# Shaping a nanobody to the surface of ribonuclease VapC

An arginine projects from a helix of the target, ribonuclease VapC from Cyanophyceae, with a pair of asparagines and a stretch of nonpolar surface nearby. The starting nanobody was modelled against this site.

Target sequence: MTYLLDSNVCIRLINNSSRAVTTRLAAQQPEDIYVSTITQLELYYGAYRSAQHSRNLEILQRFFSQFTIISLEPETARVAGRIRAELAAIGKPIGPNDLQIAAIAVANNLILVTHNVREFNRVNGLLLEDWDQEEA

Starting nanobody: QVQLVESGGGLVQAGGSLRLSCVVSGSISYILSMGWYRQAPGKQRELVAAINIFDVTNYVDSVKGRFTISKDNAKKTVYLQMNSLKPEDTADYFCNLLQLGSPDGEVWGQGTQVTVSS

Modelled complex:
């Protein structure tokens, strides 16, 4: 099973705020875990806004080095456009960063790990898991 | 393979202190978290304290302000300093390691008994 971690899951891992998420991640192989450059953007933004830039950047470098980084490729951009149009047609748009994360997961056959299932359930073809609902 | 060995348990009077140690040996991959759990007779095992590789700690509410988790990376050891002990703290205490890798992602120690007398 190959997984894409959303930004909030990454934050919970870094902040040690979910035992369930951390335990479930420990059951996986490192090569099966992906983090998107969109998540990197969001977390780097948070680090540069913090009072402790250097420490937080170092934490992010160490965190990201554990996983495979994946970006929005040209083919994935087409998938993102389709998803955006589909959601707009039903009047239920998704945020632009979440759209890109969802498109990466769909185009690459990754299971998106998120607690925000209500938002992402609207995306056709997206497989989801919520690791906070499974206790080891 | 990774092994965890706890020490430092024993009998102590209420209000006293103990320091538990957990020594990690073997090949470690990507550490996510280390921690202490406890299990009293007839009860489920519960998280007491955890510390990740970024030194971010988490505690169950009943021990906050009394217990402190820490680690010494050079000695590959995690500690639980237990102060102001109460009879309710009586349990078997288990060291736990979470690392990125399956099936050896979660490793448990054998446990050490802590008994707090009134």
């Amino acid at each position: 099973m190959t997984y894409l971690l959303d930004s909030n899951v990454c934050i919970r891992l870094i902040n040690n705020s979910s035992r369930a998420v951390t335990t479930r991640l420990a059951a996986q192989q490192p090569e099966d875990i992906y983090v998107s450059t969109i998540t990197q953007l969001e977390l780097y933004y948070g680090a540069y806004r913090s009072a402790q830039h250097s420490r937080n950047l170092e934490i992010l470098q160490r965190f990201f080095s554990q996983f495979t980084i994946i970006s929005l490729e040209p083919e994935t951009a087409r998938v993102a456009g389709r998803i955006r149009a589909e959601l707009a047609a039903i009047g239920k748009p998704i945020g632009p960063n979440d759209l890109q994360i969802a498109a990466i997961a769909v185009a690459n056959n990754l299971i998106l790990v998120t607690h925000n299932v209500r938002e992402f359930n609207r995306v056709n073809g997206l497989l989801l898991e919520d690791w906070d609902q499974e206790e080891a | 393979q990774v092994q965890l060995v706890e020490s430092g348990g024993g009998l102590v009077q209420a209000g006293g202190s103990l320091r538990l140690s957990c020594v990690v040996s073997g090949s470690i991959s990507y550490i996510l978290s280390m921690g202490w759990y406890r299990q009293a007779p007839g009860k489920q095992r519960e998280l007491v304290a955890a510390i990740n590789i970024f030194d971010v700690t988490n505690y169950v509410d009943s021990v906050k302000g009394r217990f402190t988790i820490s680690k010494d990376n050079a000695k590959k050891t995690v500690y639980l300093q237990m102060n102001s002990l109460k009879p309710e703290d009586t349990a078997d205490y288990f060291c736990n390691l979470l690392q990125l890798g399956s099936p050896d992602g979660e490793v448990w120690g054998q446990g050490t008994q802590v008994t707090v007398s009134s």

Structures and outcomes alike were computed, each effect coming from a comparison of predicted interfaces rather than a measurement. Residues are numbered sequentially along each chain, not by an antibody convention. Each trial altered the template, meaning the best design up to that point.

## Trial 1. Position 100

The replacement L100S changed a leucine in the binder's CDR3 that packed against target Leu25, Pro30 and Phe67. The variant was a much poorer predicted binder, with no reliable placement on the target. Serine was probably too small and polar to cover this hydrophobic patch.

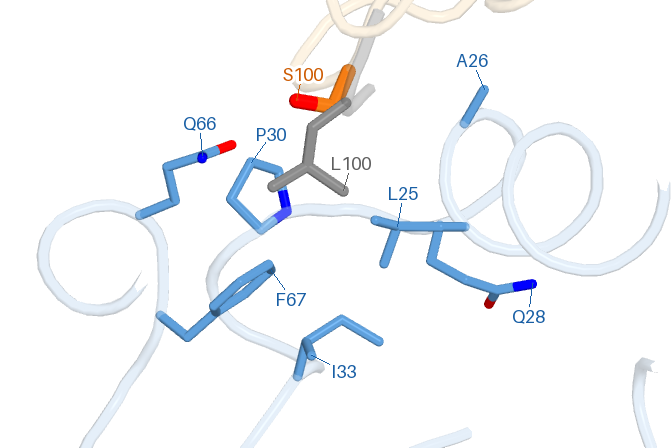
L100S near target Leu25, Pro30 and Phe67, with the old side chain gray, the new one orange and target residues blue. In every panel, a dashed line is a polar contact in that particular model; some don't hold up in repeat predictions, and the text doesn't count them.

## Trial 2. Positions 30 and 101

Y30L and G101V were made together. Binder Tyr30, in CDR1, rested on target Gln66, while Gly101, in CDR3, formed a backbone-to-backbone hydrogen bond with target Gln28. Predicted affinity was far lower, and the complex became uncertain. Branched valine may have strained the loop, but the two effects could not be separated.

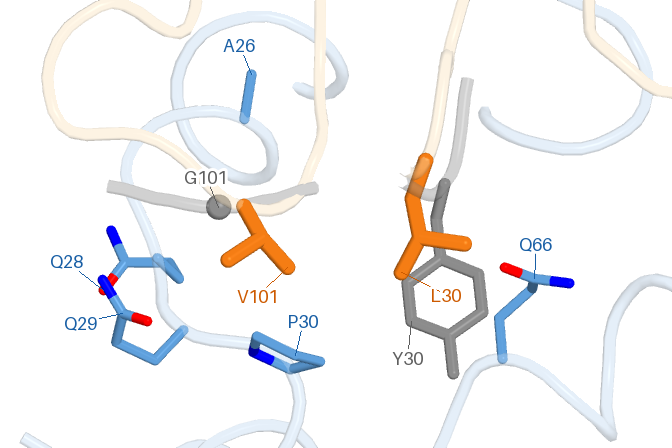
Y30L and G101V with target Gln28, Gln29, Pro30 and Gln66.

## Trial 3. Position 32

L32M replaced a CDR1 leucine lying against target Thr22, Leu25 and Ala26. The calculation strongly disfavored it and found no dependable binding arrangement. Methionine is also hydrophobic, so the fit may have depended on leucine's compact, branched shape.

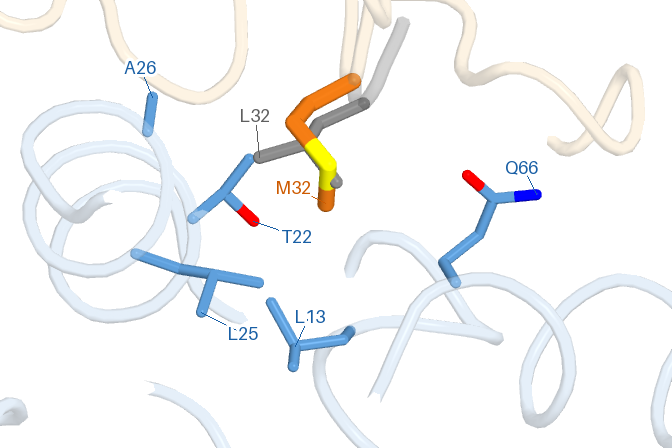
L32M beside target Thr22, Leu25 and Ala26.

## Trial 4. Positions 32 and 100

L32Y and L100F put aromatic rings in place of two binder leucines that met target Leu25, one also touching Thr22 and Ala26, the other Pro30 and Phe67. The pair came out far behind in the prediction, without a settled orientation. Either ring, or both, may have crowded the interface.

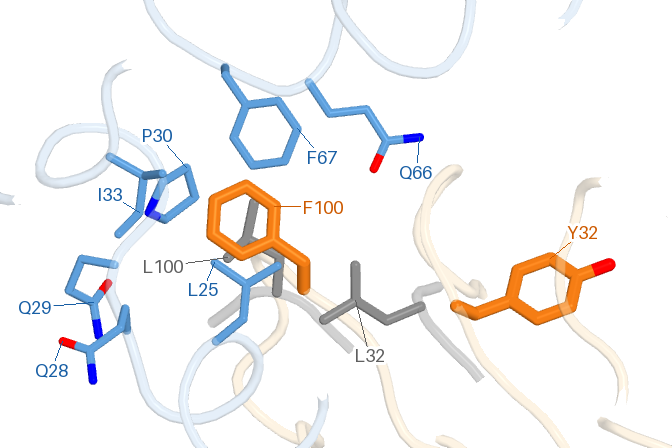
L32Y and L100F with target Leu25, Pro30, Gln66 and Phe67.

## Trial 5. Position 98

L98G removed a CDR3 side chain that spanned target Arg19, Thr22, Thr23 and Ala26. The modelled interaction got much weaker, and the nanobody could not be positioned with confidence. Glycine presumably left the helix face uncovered and loosened the loop.

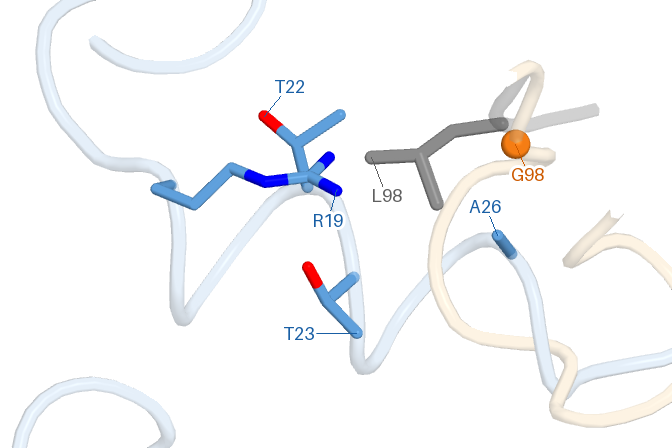
L98G laid onto the template's pose, beside target Arg19, Thr22, Thr23 and Ala26.

## Trial 6. Position 56

V56N changed a CDR2 valine that packed on target Asn15 and Asn16 and hydrogen-bonded to Asn16 through its backbone. The variant was a better predicted binder and became the template.

Asn56 gave up the packing on Asn16 but kept the other contacts, and added a hydrogen bond to the backbone of target Ile14. An amide probably suited this polar end of a helix, where backbone groups are available that valine's side chain cannot bond to.

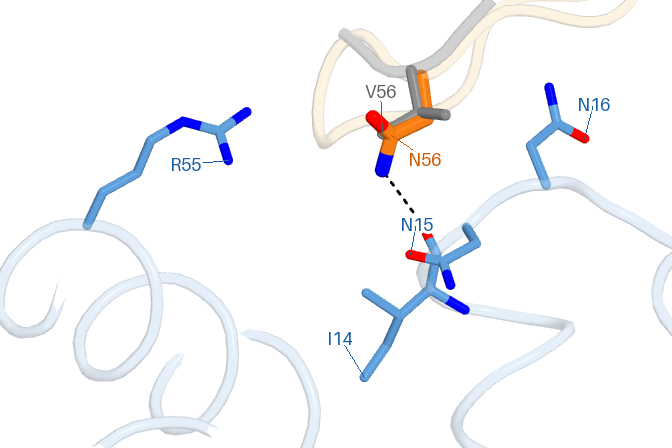
V56N near target Ile14, Asn15 and Asn16.

## Trial 7. Position 52

N52Y replaced a CDR2 asparagine that hydrogen-bonded to the backbone of target Leu13 and Ile14 and leaned on Asn16. Predicted affinity was much lower, and no convincing complex emerged. Tyrosine was probably too bulky, with its hydroxyl too far out to reproduce those bonds.

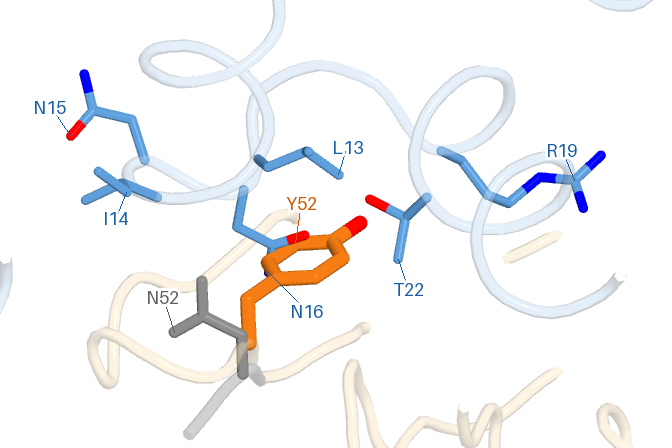
N52Y laid onto the template's pose, near target Leu13, Ile14 and Asn16.

## Trial 8. Position 106

E106L exchanged a CDR3 glutamate, which only grazed target Thr23, for a hydrophobic residue. It was heavily disfavored by the calculation, and the binding mode became unclear. So light a contact did not explain the loss; the glutamate may have supported the loop's shape or supplied useful charge.

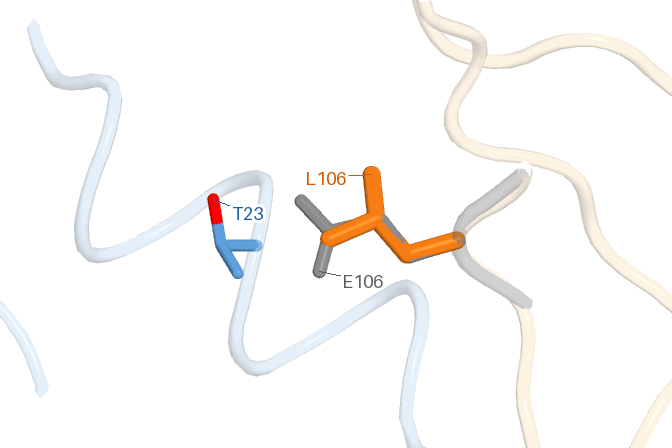
E106L laid onto the template's pose, beside target Thr23.

## Trial 9. Position 30

Y30R replaced the CDR1 tyrosine, which in the current template had no persistent contact with the target. The variant came out far ahead in the prediction and became the template, retaining V56N.

Arg30 hydrogen-bonded to the backbone of target Gln66, and binder Leu100 regained its packing on neighbouring Phe67. Arginine's long, flexible side chain probably reached a carbonyl that tyrosine had not engaged, perhaps steadying this edge of the interface.

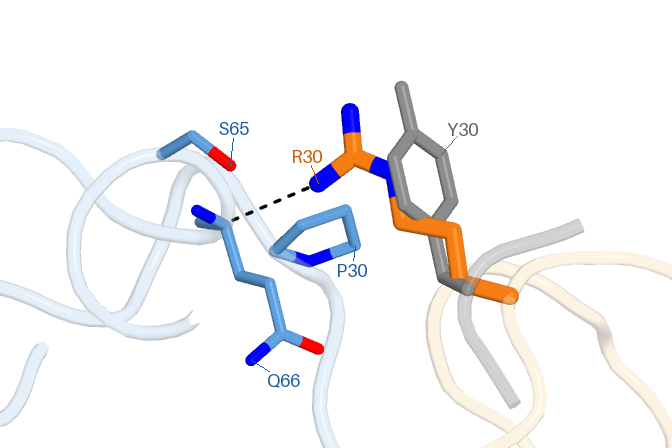
Y30R with target Pro30, Ser65 and Gln66.

## Trial 10. Position 99

Q99L changed a CDR3 glutamine that merely brushed target Ala26. The variant was a poorer predicted binder.

Leu99 made equally little contact. Binder Gly101 recovered a backbone bond to target Gln28 that the template lacked, but binder Leu32 lost its packing on target Thr22. The added hydrophobic group apparently found nothing to cover and may have shifted the loops.

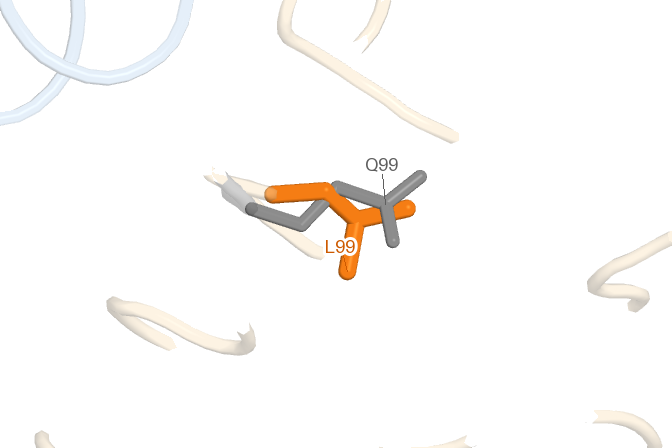
Q99L, with no target residue close enough to be drawn.

## Trial 11. Position 99

Q99E gave the same lightly touching glutamine a negative charge with little change of shape. The modelled interaction got weaker.

Glu99 still only skimmed target Ala26. Binder Gly101 gained backbone bonds to target Gln28 and Gln29, while binder Leu100 lost contact with target Phe67. As with leucine, the effect seemed indirect, and new hydrogen bonds apparently did not make up for lost packing.

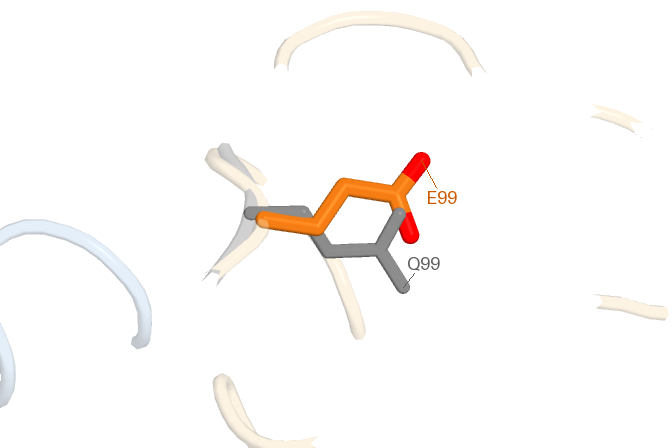
Q99E, with no target residue near enough to appear.

## Trial 12. Positions 99 and 103

Q99E was combined with P103K in CDR3, where Gln99 lay at the fringe of target Ala26 and Pro103 had no stable target contact. The combination came out behind the template in the prediction.

Neither new side chain gained a partner, and binder Leu32 lost its packing on target Thr22. Q99E had been disfavored alone, and the lysine did not rescue it.

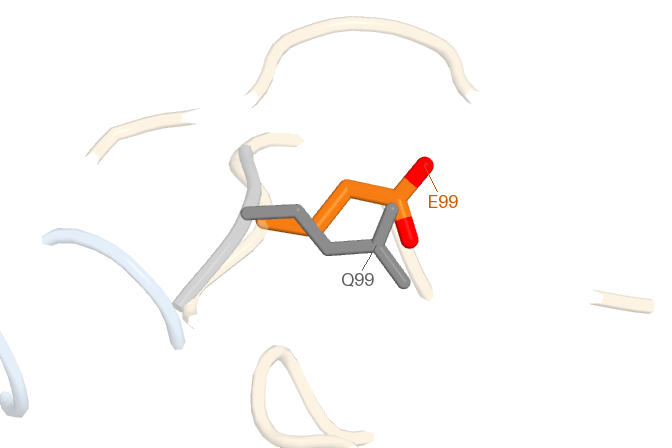
Q99E from the double replacement, with no target residue within drawing range.

## Trial 13. Position 101

G101D added an acidic side chain where the binder's glycine passed lightly over target Gln28, Gln29 and Pro30. Predicted affinity was far lower, with no trustworthy model of the complex. Together with the valine-containing variant of trial 2, this suggested that the loop needed glycine's small size or backbone freedom.

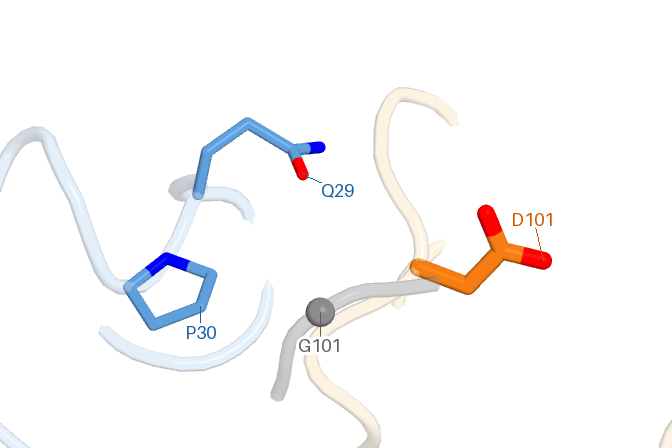
G101D laid onto the template's pose, near target Gln29 and Pro30.

## Trial 14. Positions 29 and 31

S29T and I31P changed two CDR1 residues, neither in consistent contact with the target. The pair was favored by the calculation, and both replacements joined the template.

Thr29 still had no steady contact, and Pro31 just reached target Gln66. Binder Gly101 regained its backbone bond to target Gln28, while binder Arg30 lost its bond to Gln66. These contacts did not clearly explain the gain. Proline may have stiffened CDR1 in a useful shape, but neither replacement was tested alone.

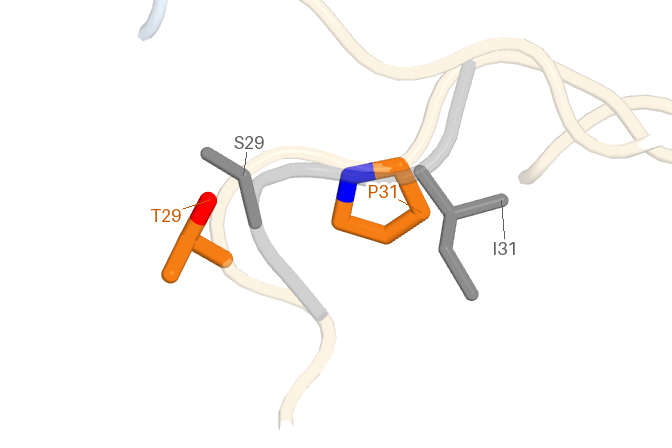
S29T and I31P, with no target residue close enough to be shown.

## Trial 15. Position 100

L100M replaced the binder leucine resting on target Leu25, Pro30 and Phe67. Predicted affinity was essentially unchanged, and the template kept leucine.

Met100 covered the same residues, although binder Gly101 lost its backbone bond to target Gln28. This patch seemed to accept either medium-sized aliphatic side chain.

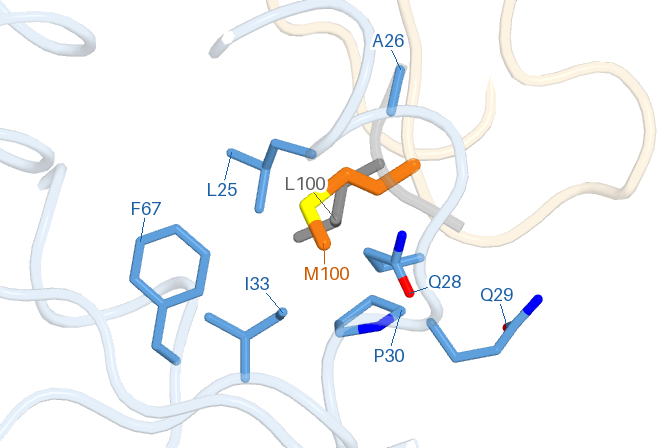
L100M against target Leu25, Pro30 and Phe67.

## The resulting design

The best design came from trial 14 and carried S29T, Y30R, I31P and V56N. It was a far better predicted binder than the starting nanobody, with a confidently modelled interface.

Final nanobody: QVQLVESGGGLVQAGGSLRLSCVVSGSITRPLSMGWYRQAPGKQRELVAAINIFDNTNYVDSVKGRFTISKDNAKKTVYLQMNSLKPEDTADYFCNLLQLGSPDGEVWGQGTQVTVSS

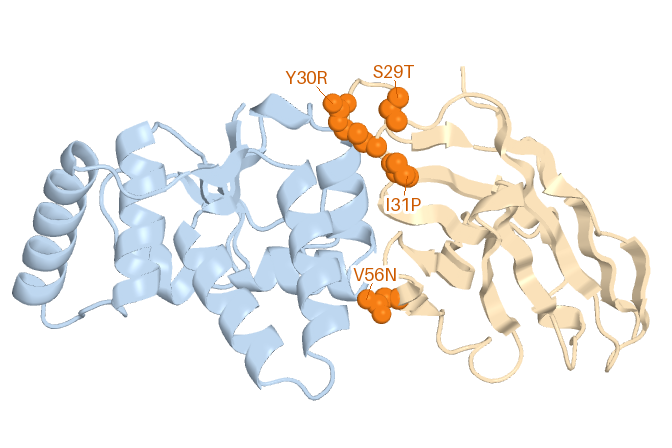
The whole final complex, with the target pale blue, the binder pale orange and side chains that differ from the start as orange spheres.

## What this target asks of a binder

The predictions favored aliphatic packing across the target surface from Thr22 to Pro30 and on to Phe67, supplied by binder Leu32, Leu98 and Leu100. Methionine was tolerated at 100 but not at 32. Serine at 100, glycine at 98 and aromatic rings at 32 and 100 together were all strongly disfavored.

Along target Leu13 to Asn16, the calculations favored short amides, binder Asn52 and Asn56, that could bond to the target's backbone. Arginine was preferred over tyrosine at binder position 30, where it finally packed on target Pro30, and the flanking Thr29 and Pro31 were favored as a pair.

In the final model, target Arg19 formed hydrogen bonds with binder Ser33, Tyr37 and Asn96, while binder Phe54 packed against target Ile14, Ile59, Arg62 and Phe63. These binder positions were never varied, so their preferences remained untested.

Finally, the predictions favored keeping binder Gln99, Gly101 and Glu106. Their contacts were light or made through the backbone, yet every variant that replaced one of them was a poorer predicted binder.